# Designing a minibinder for a DOMON-like domain

An arginine on a strand close to the target's N-terminus marks this binding site, which spreads over neighbouring strands and the first few residues of the chain. The target is a DOMON-like domain-containing protein from Candidatus Deferrimicrobium sp., and the binder is a 67-residue miniprotein that meets it with two helices.

Target sequence: MRPRRFLLKPFPGEGNPAGLTIGGSIGRRADTLSILYEVRGDLSKVLIPAAADAPRRQDRLWEETCLELFLGTEVSGEYWELNLSPAGHWNVYRFTRYREGMREETAIPSLPFEVRRDPEALILAAEIGVGRIVPADKDLGATVAAVIGTTDGGKSHWAPVHPASRPDFHRRDGFALILSAVYPPFGS

Starting binder: MSEEEKRLLKEVLETERLLKIHLAELAATPSGEPSAKFRRIVKTHAVKNFLNAKQDYIEYLERKAAQ

Here is the predicted structure of the unmutated complex.
Amino acid sequence: MRPRRFLLKPFPGEGNPAGLTIGGSIGRRADTLSILYEVRGDLSKVLIPAAADAPRRQDRLWEETCLELFLGTEVSGEYWELNLSPAGHWNVYRFTRYREGMREETAIPSLPFEVRRDPEALILAAEIGVGRIVPADKDLGATVAAVIGTTDGGKSHWAPVHPASRPDFHRRDGFALILSAVYPPFGS
Amino acid sequence: MSEEEKRLLKEVLETERLLKIHLAELAATPSGEPSAKFRRIVKTHAVKNFLNAKQDYIEYLERKAAQ
Repeated sequence: MRPRRFLLKPFPGEGNPAGLTIGGSIGRRADTLSILYEVRGDLSKVLIPAAADAPRRQDRLWEETCLELFLGTEVSGEYWELNLSPAGHWNVYRFTRYREGMREETAIPSLPFEVRRDPEALILAAEIGVGRIVPADKDLGATVAAVIGTTDGGKSHWAPVHPASRPDFHRRDGFALILSAVYPPFGS
Repeated sequence: MSEEEKRLLKEVLETERLLKIHLAELAATPSGEPSAKFRRIVKTHAVKNFLNAKQDYIEYLERKAAQ
């Protein structure tokens, strides 16, 4: 499957005072997702959590600047939310349907990724094993997202599309990135 | 120029721009640094994105020429 490039847009009306472009690419190979986020612009205006000494699973990462991935299949209303903090902290939640049944996904016990920050770029790269949560023979619908806190006290919500009248990354009609199944429906 | 052609060309130009940035960043990184592995990963993404954008544009031009 070819990698899919993405470009995030701020929710209309939230502004972009740091002049950010937020993009990247996501690919699927075997049971692994490879994702790269690139946040470029005047990062002195962005509140970027400092690197943690002991990165771990942590709740409520979206309350600060946070990069996110949402995944689901066409065969189920269930979906997952993955949070990646620039500090190194992470979490994975499973939902049984739109914003319901939220629980930590224990089938993913660790989520290593790398973060590099320069004055004009924040770059995050992850290889995420998803074979224990999604079937290899089903296409995935995905969206990527970012919550960006700025030094002026603002917060903005970034996604490739915004299907609702308020920021809402959980809407399945926003899962517009199709990550094709890793093998055909027939055995080969 | 059609909107599809404009979009495809914009994607080629933008992926080329990003590839040049990442190549320069990798070239400026000493080979033994821990960050060198990360820079190579980023460059690999950029190369794939650029080649894919070029292929999409080439395929568009081939379709247009067949009209």

All structures and binding changes here come from computation, not from laboratory measurement. Every replacement is made in the binder, and each mutant is built on and compared with the running best, which is initially the starting design.

## 1. E11W and N49L

Where does the E11W/N49L mutant land relative to the running best?

Prediction: Below it. Binder E11, on helix 1, forms a salt bridge with target R5, and N49, on helix 2, lies against the same arginine. The mutant has no reliable placement on the target. Surrounding a charged group with hydrophobic side chains is plausibly costly, though either replacement could be responsible.

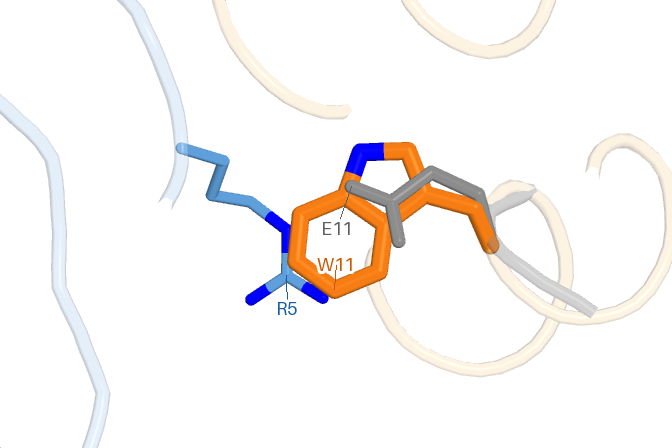
E11W beside target R5, with the mutant laid onto the earlier pose, the old side chain in gray, the new one in orange and the target's residues in blue. In every panel, a dashed line is a polar contact in that particular model; some don't hold up in repeat predictions, and the text doesn't count them.

## 2. E11M

Is E11M a favourable change for binding the target?

Prediction: No, unfavourable. Methionine is long and flexible like glutamate, but cannot form the salt bridge with target R5, and the model finds no convincing binding position. With only one residue changed, the result suggests that the negative charge matters here.

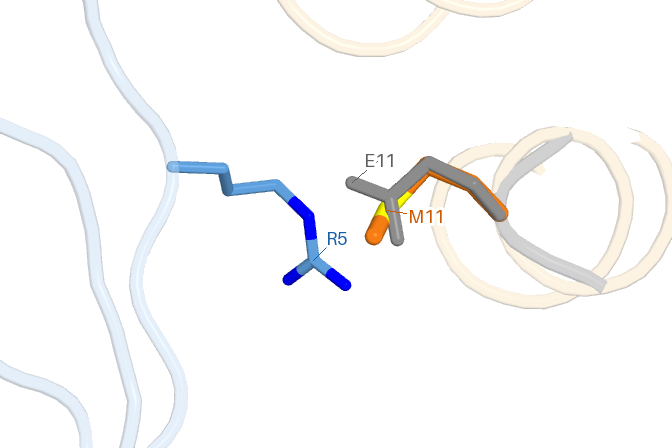
E11M beside target R5, with the mutant laid onto the earlier pose.

## 3. H45S and N52E

Does the H45S/N52E mutant lose or gain affinity relative to the running best?

Prediction: It loses affinity. On helix 2, binder H45 hydrogen-bonds to target S25 and S34 and rests against S34, I35 and L36, while N52 hydrogen-bonds to target R2. The mutant's placement is uncertain. Serine may be too short to stand in for the ring, but its effect cannot be separated from that of N52E.

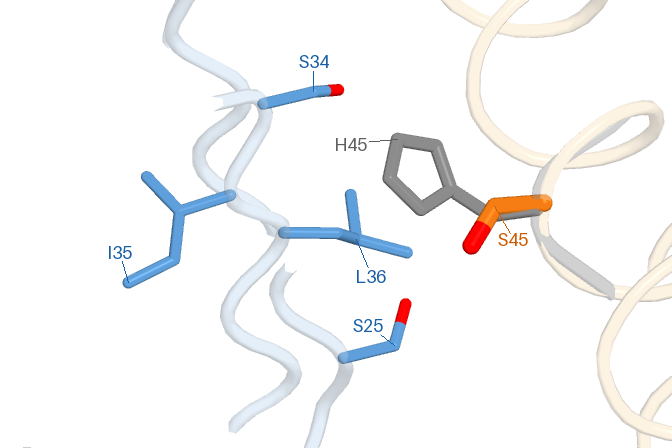
H45S near target S25, S34, I35 and L36, with the mutant laid onto the earlier pose.

## 4. V42F and D56F

Is the V42F/D56F mutant expected to keep, gain or lose binding?

Prediction: Likely to lose binding. Binder V42 touches target L36, and D56, further along helix 2, makes a salt bridge with target R2. No dependable complex emerges for the mutant. Crowding at position 42, the missing charge at 56, or both could account for this.

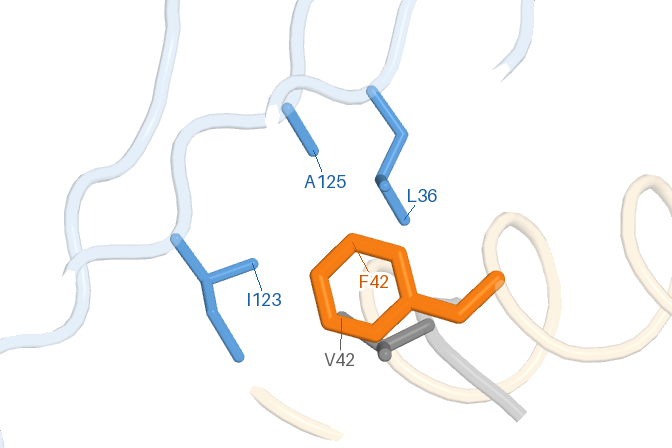
V42F with target L36, I123 and A125.

## 5. F38E

Is binding to the target diminished in the F38E mutant?

Prediction: Yes, diminished. Binder F38, on helix 2, lays its ring against target E114, R116, I123 and A125. With glutamate there, the binder has no well-defined position. Although R116 offers an opposite charge, the patch appears to need a hydrophobic partner, and target E114 may repel an acid.

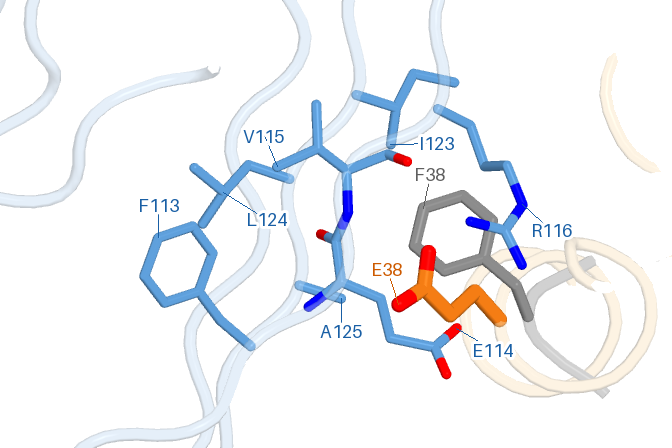
F38E near target E114, R116, I123 and A125, with the mutant laid onto the earlier pose.

## 6. R39Y

Where does R39Y place the binder relative to the running best?

Prediction: Far above it. Binder R39, on helix 2, only grazes target D118, and the tyrosine makes no consistent target contact. The differences appear nearby: binder S35, in the loop between the helices, gains backbone and side-chain hydrogen bonding to target E114, and binder I41 settles against target A125, while V42 draws away from target L36.

The benefit therefore seems indirect, perhaps through how the loop and helix 2 are seated. R39Y is carried forward.

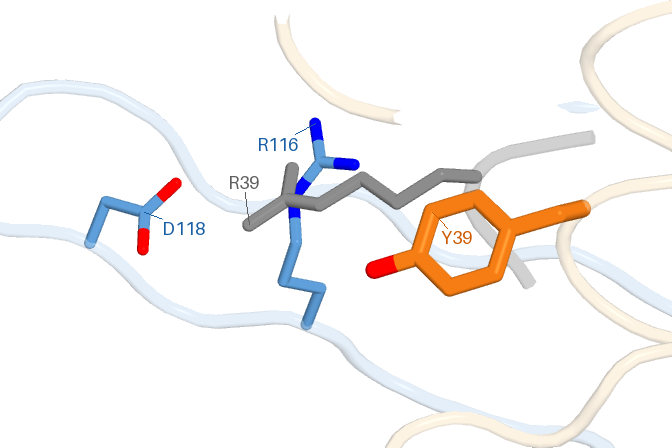
R39Y with target R116 and D118.

## 7. K48R

Would K48R help or harm binding?

Prediction: Neither; it is neutral. Binder K48, on helix 2, touches target M1 and P3 and lies near the like-charged target R29. Arginine keeps only the P3 contact. Either long, basic side chain seems acceptable, and the running best retains lysine.

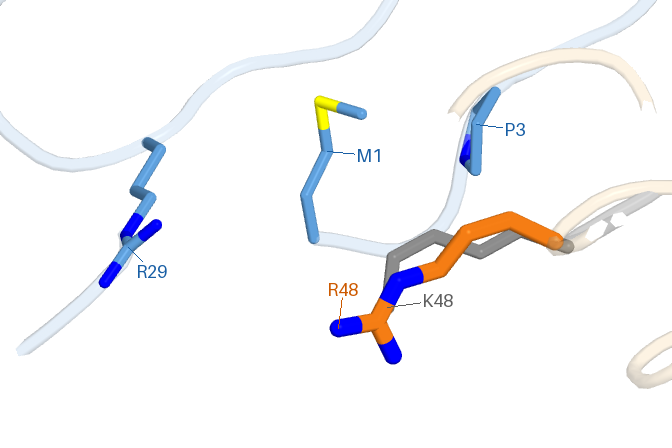
K48R with target M1, P3 and R29.

## 8. E14D

Does E14D bring a gain or a loss of affinity?

Prediction: Neither gain nor loss. Binder E14, on helix 1, only brushes target R5, and the shorter aspartate does likewise. Preserving the charge at such a marginal contact apparently changes little. E14 stays.

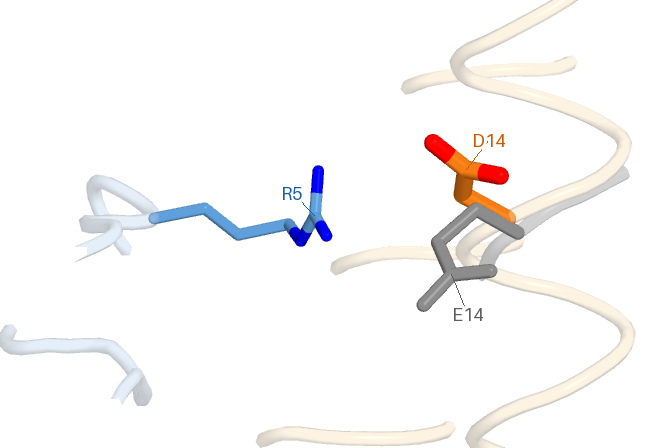
E14D with target R5.

## 9. H22G

Should the H22G mutant keep, gain or lose binding?

Prediction: Likely to lose binding. Binder H22, on helix 1, rests against target E38 and hydrogen-bonds to it. Glycine has no side chain and makes no lasting contact. Losing this polar pairing is the likely cause, though glycine may also loosen the helix.

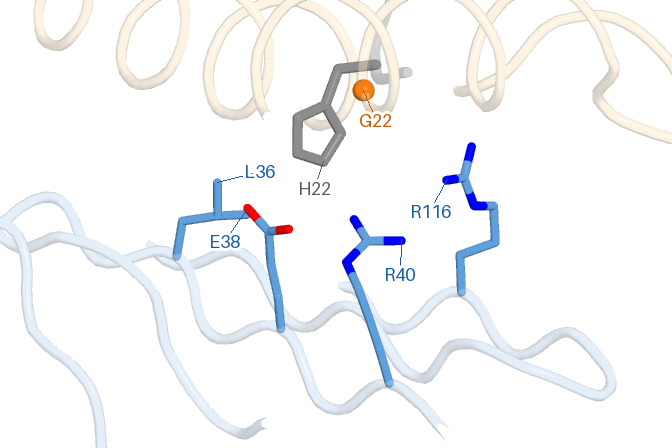
H22G with target L36, E38, R40 and R116.

## 10. L18G and K48R

Do L18G and K48R together diminish binding?

Prediction: No, it is essentially undiminished. Binder L18, on helix 1, skims target R5 and E38, and glycine gives up that light contact. R48 again touches only target P3. Elsewhere, binder E14 gains a salt bridge with target R5, and binder E25 moves away from the like-charged target D118. The leucine appears dispensable, but without an improvement neither replacement is kept.

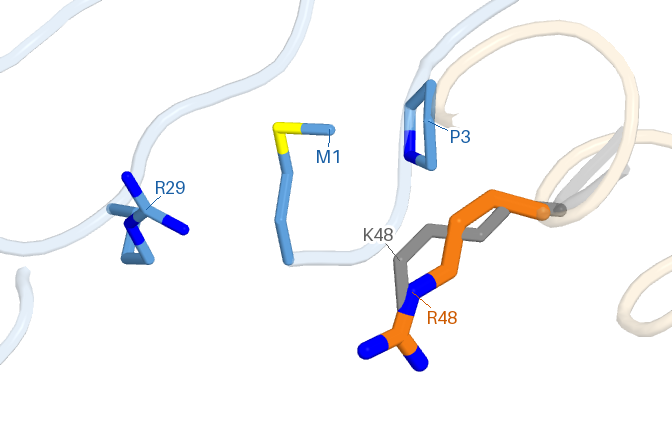
K48R with target M1, P3 and R29.

## 11. H22Y and E25A

How does the H22Y/E25A mutant stand against the running best?

Prediction: Below it. Tyrosine preserves position 22's hydrogen bond to target E38 and adds contact with target L36. Alanine, however, abandons the salt bridges that binder E25, also on helix 1, makes with target R40 and R116. Binder S35 loses its backbone hydrogen bond to target E114, and N52 a hydrogen bond to target R2. The missing salt bridges are a reasonable suspect, although E25A is not tested alone.

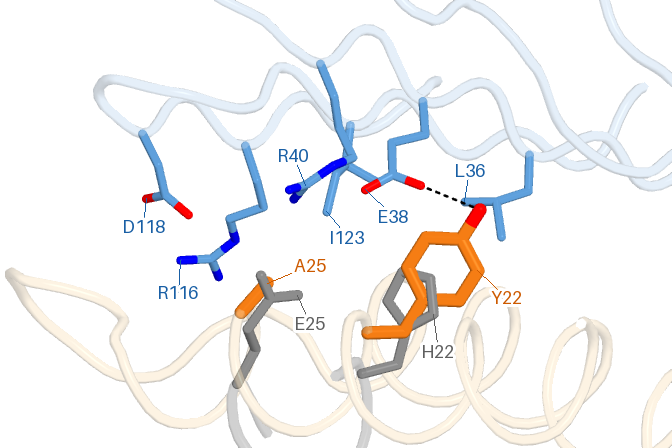
H22Y and E25A with target L36, E38, R40 and R116.

## 12. E11I and S35A

Is the combination of E11I and S35A favourable for binding?

Prediction: No, strongly unfavourable. Isoleucine cannot reproduce binder E11's salt bridge with target R5, and alanine lacks the hydroxyl that S35 offers target E114. The model cannot place this mutant with confidence. Polar contacts on separate parts of the site are removed together, so the share of each is unknown.

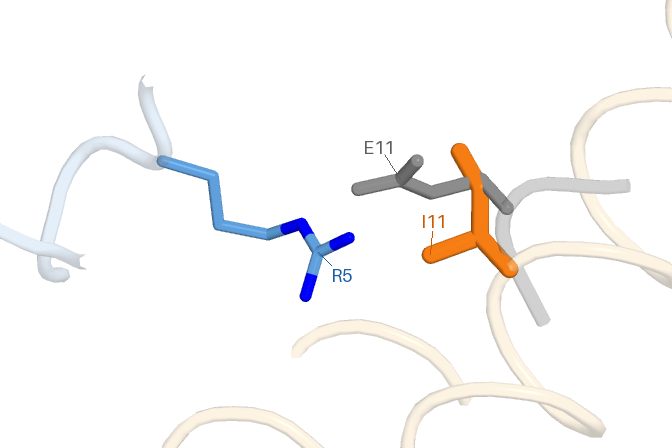
E11I with target R5.

## 13. E11S and H45L

Does the E11S/H45L mutant gain or lose affinity?

Prediction: It loses a great deal. Serine is polar, but short and uncharged, making it a poor match for target R5. Leucine offers bulk without the hydrogen bonding of binder H45 to target S25 and S34. No trustworthy arrangement results, and both replacements may contribute.

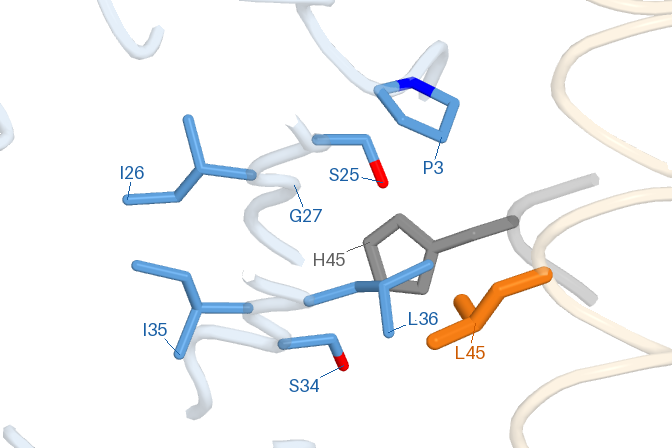
H45L with target S25, I26, S34, I35 and L36.

## 14. L18D

Is L18D expected to preserve, raise or lower binding?

Prediction: Likely to preserve it. Where leucine makes only glancing contact, aspartate forms a salt bridge with target R5. Binder E14 gains one too, and E25 moves away from target D118. Meanwhile, binder S35 loses its backbone hydrogen bond to target E114, and N52 a hydrogen bond to target R2.

These changes may cancel, or R5 may already be well served by binder E11. L18 stays.

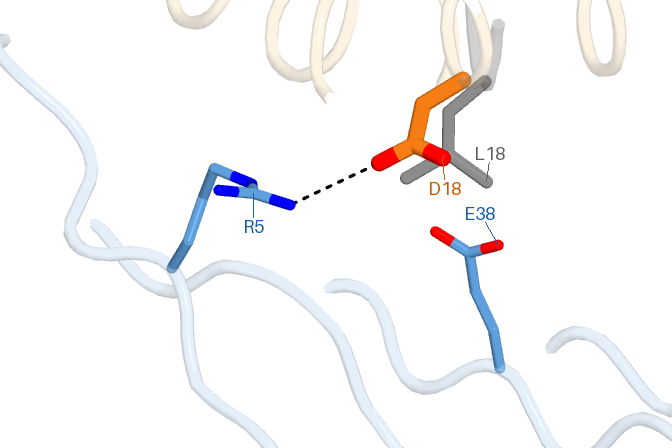
L18D with target R5 and E38.

## 15. H45W and K48D

Is binding diminished in the H45W/K48D mutant?

Prediction: Yes, greatly diminished. Tryptophan still lies against target S25, I26, S34 and L36 and reaches P3, but makes none of histidine's hydrogen bonds. D48 loses lysine's hold on target M1 and P3.

The contacts that arrived with R39Y also vanish: binder S35 releases target E114 and I41 leaves target A125, while V42 returns to target L36. The larger ring may shift helix 2, though K48D could share the responsibility.

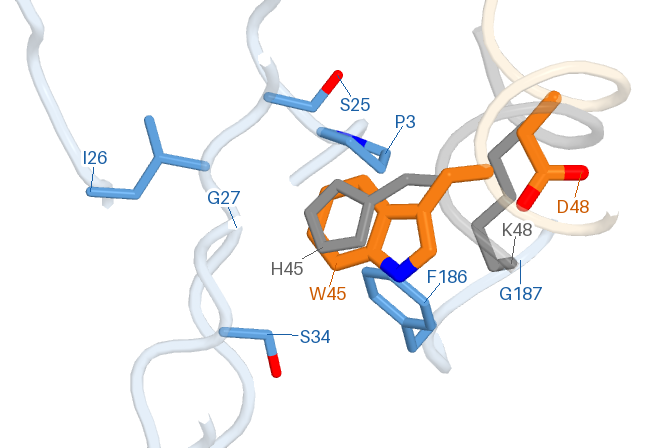
H45W and K48D with target P3, S25, I26, G27 and S34.

## 16. P34V and V47I

Where does the P34V/V47I mutant land relative to the running best?

Prediction: Above it. Binder P34, in the loop, grazes target E114, and valine extends this faint contact to V115 and R116. Position 47, on helix 2, has no persistent target contact as either valine or isoleucine. Binder H45 gains a hydrogen bond to the backbone of target S25.

A freer loop or better packing within the binder might explain the gain, but neither replacement is isolated. Both are carried forward.

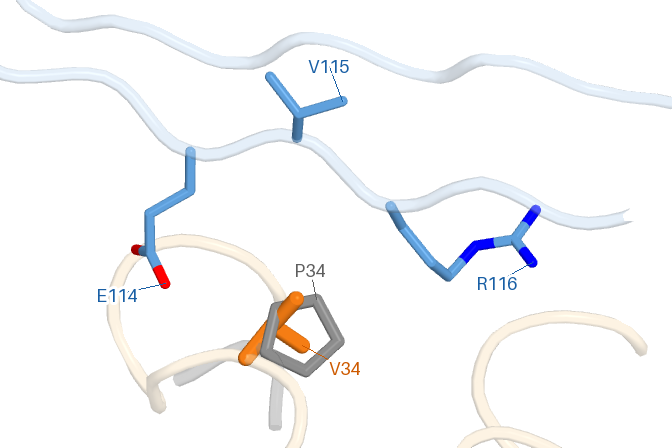
P34V with target E114, V115 and R116.

## 17. E25W and K48E

Are E25W and K48E together a favourable change?

Prediction: No, unfavourable. W25 lies against target R116 and I123 and hydrogen-bonds to R116 and D118, but forfeits glutamate's salt bridges with target R40 and R116. E48 touches target M1 and P3 without lysine's hydrogen bond to the M1 backbone. Binder V34 gains packing against target R116, while H45 loses its bond to the target S25 backbone. The new contacts apparently fail to repay the lost ones.

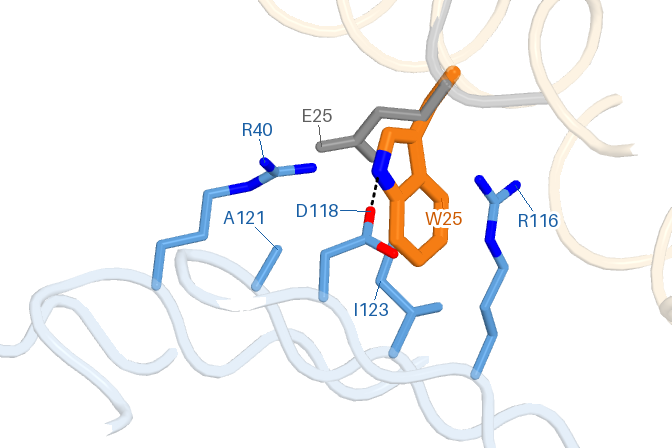
E25W with target R40, R116, D118, A121 and I123.

## 18. V42M

Does the V42M mutant lose or gain affinity?

Prediction: It loses affinity. Binder V42 sits just within reach of target L36, I123 and A125, whereas methionine presses against L36 and I123. Extra hydrophobic contact would ordinarily look helpful, so the contacts alone do not explain the loss. A longer side chain may disturb the seating of helix 2.

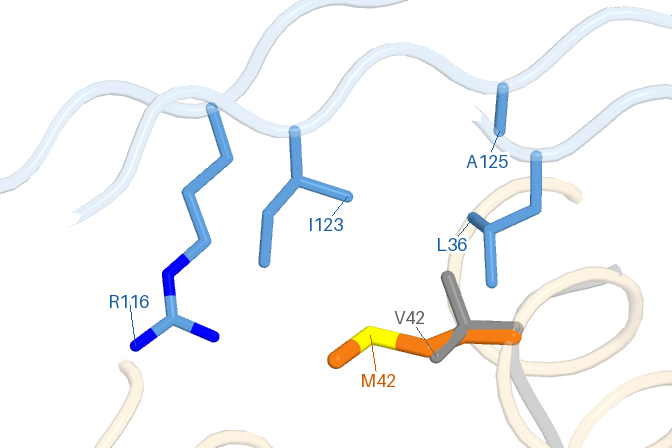
V42M with target L36, R116, I123 and A125.

## What the target wants from a binder

The best design overall is mutant 16, which carries P34V, R39Y and V47I. It has a confidently modelled interface and is predicted to bind far better than the starting design.

Final binder: MSEEEKRLLKEVLETERLLKIHLAELAATPSGEVSAKFYRIVKTHAIKNFLNAKQDYIEYLERKAAQ

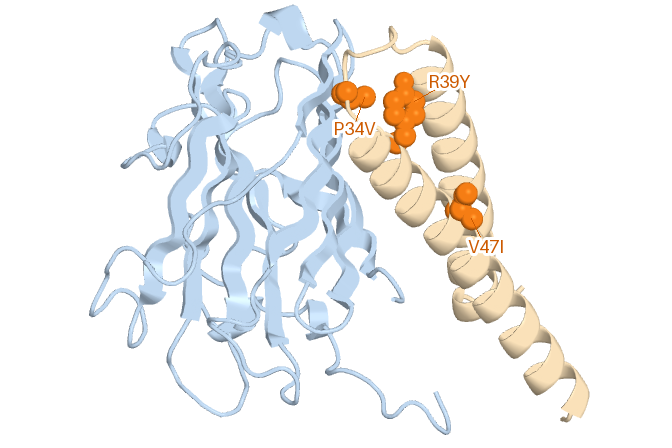
The whole final complex, with the target in pale blue, the binder in pale orange and the side chains that differ from the start as orange spheres.

The predictions favour an acid at binder position 11 for target R5, a hydrogen-bonding ring at 22 for target E38, and a hydrophobic ring at 38 for the patch around target I123 and A125. Single replacements support each of these. Paired replacements suggest, less firmly, keeping glutamate at 25 for target R40 and R116, serine at 35 for target E114, and histidine at 45 for target S25 and S34.

In the final model, binder K48, N52 and D56 hold the target's N-terminal loop, with arginine an acceptable alternative at 48. Binder I41 covers target A125 to E127, and binder K37 and R40 form salt bridges with target E127, although these three binder positions are untested.

The predictions argue against removing the key charges and hydrogen bonds, enlarging V42 and, tentatively, placing an acid at 48. Positions 14 and 18 tolerate the changes tried, but extra salt bridges to target R5 bring no net gain. The modelled improvements come from tyrosine at 39 and from valine at 34 paired with isoleucine at 47, residues that hardly touch the target and probably help by positioning those that do.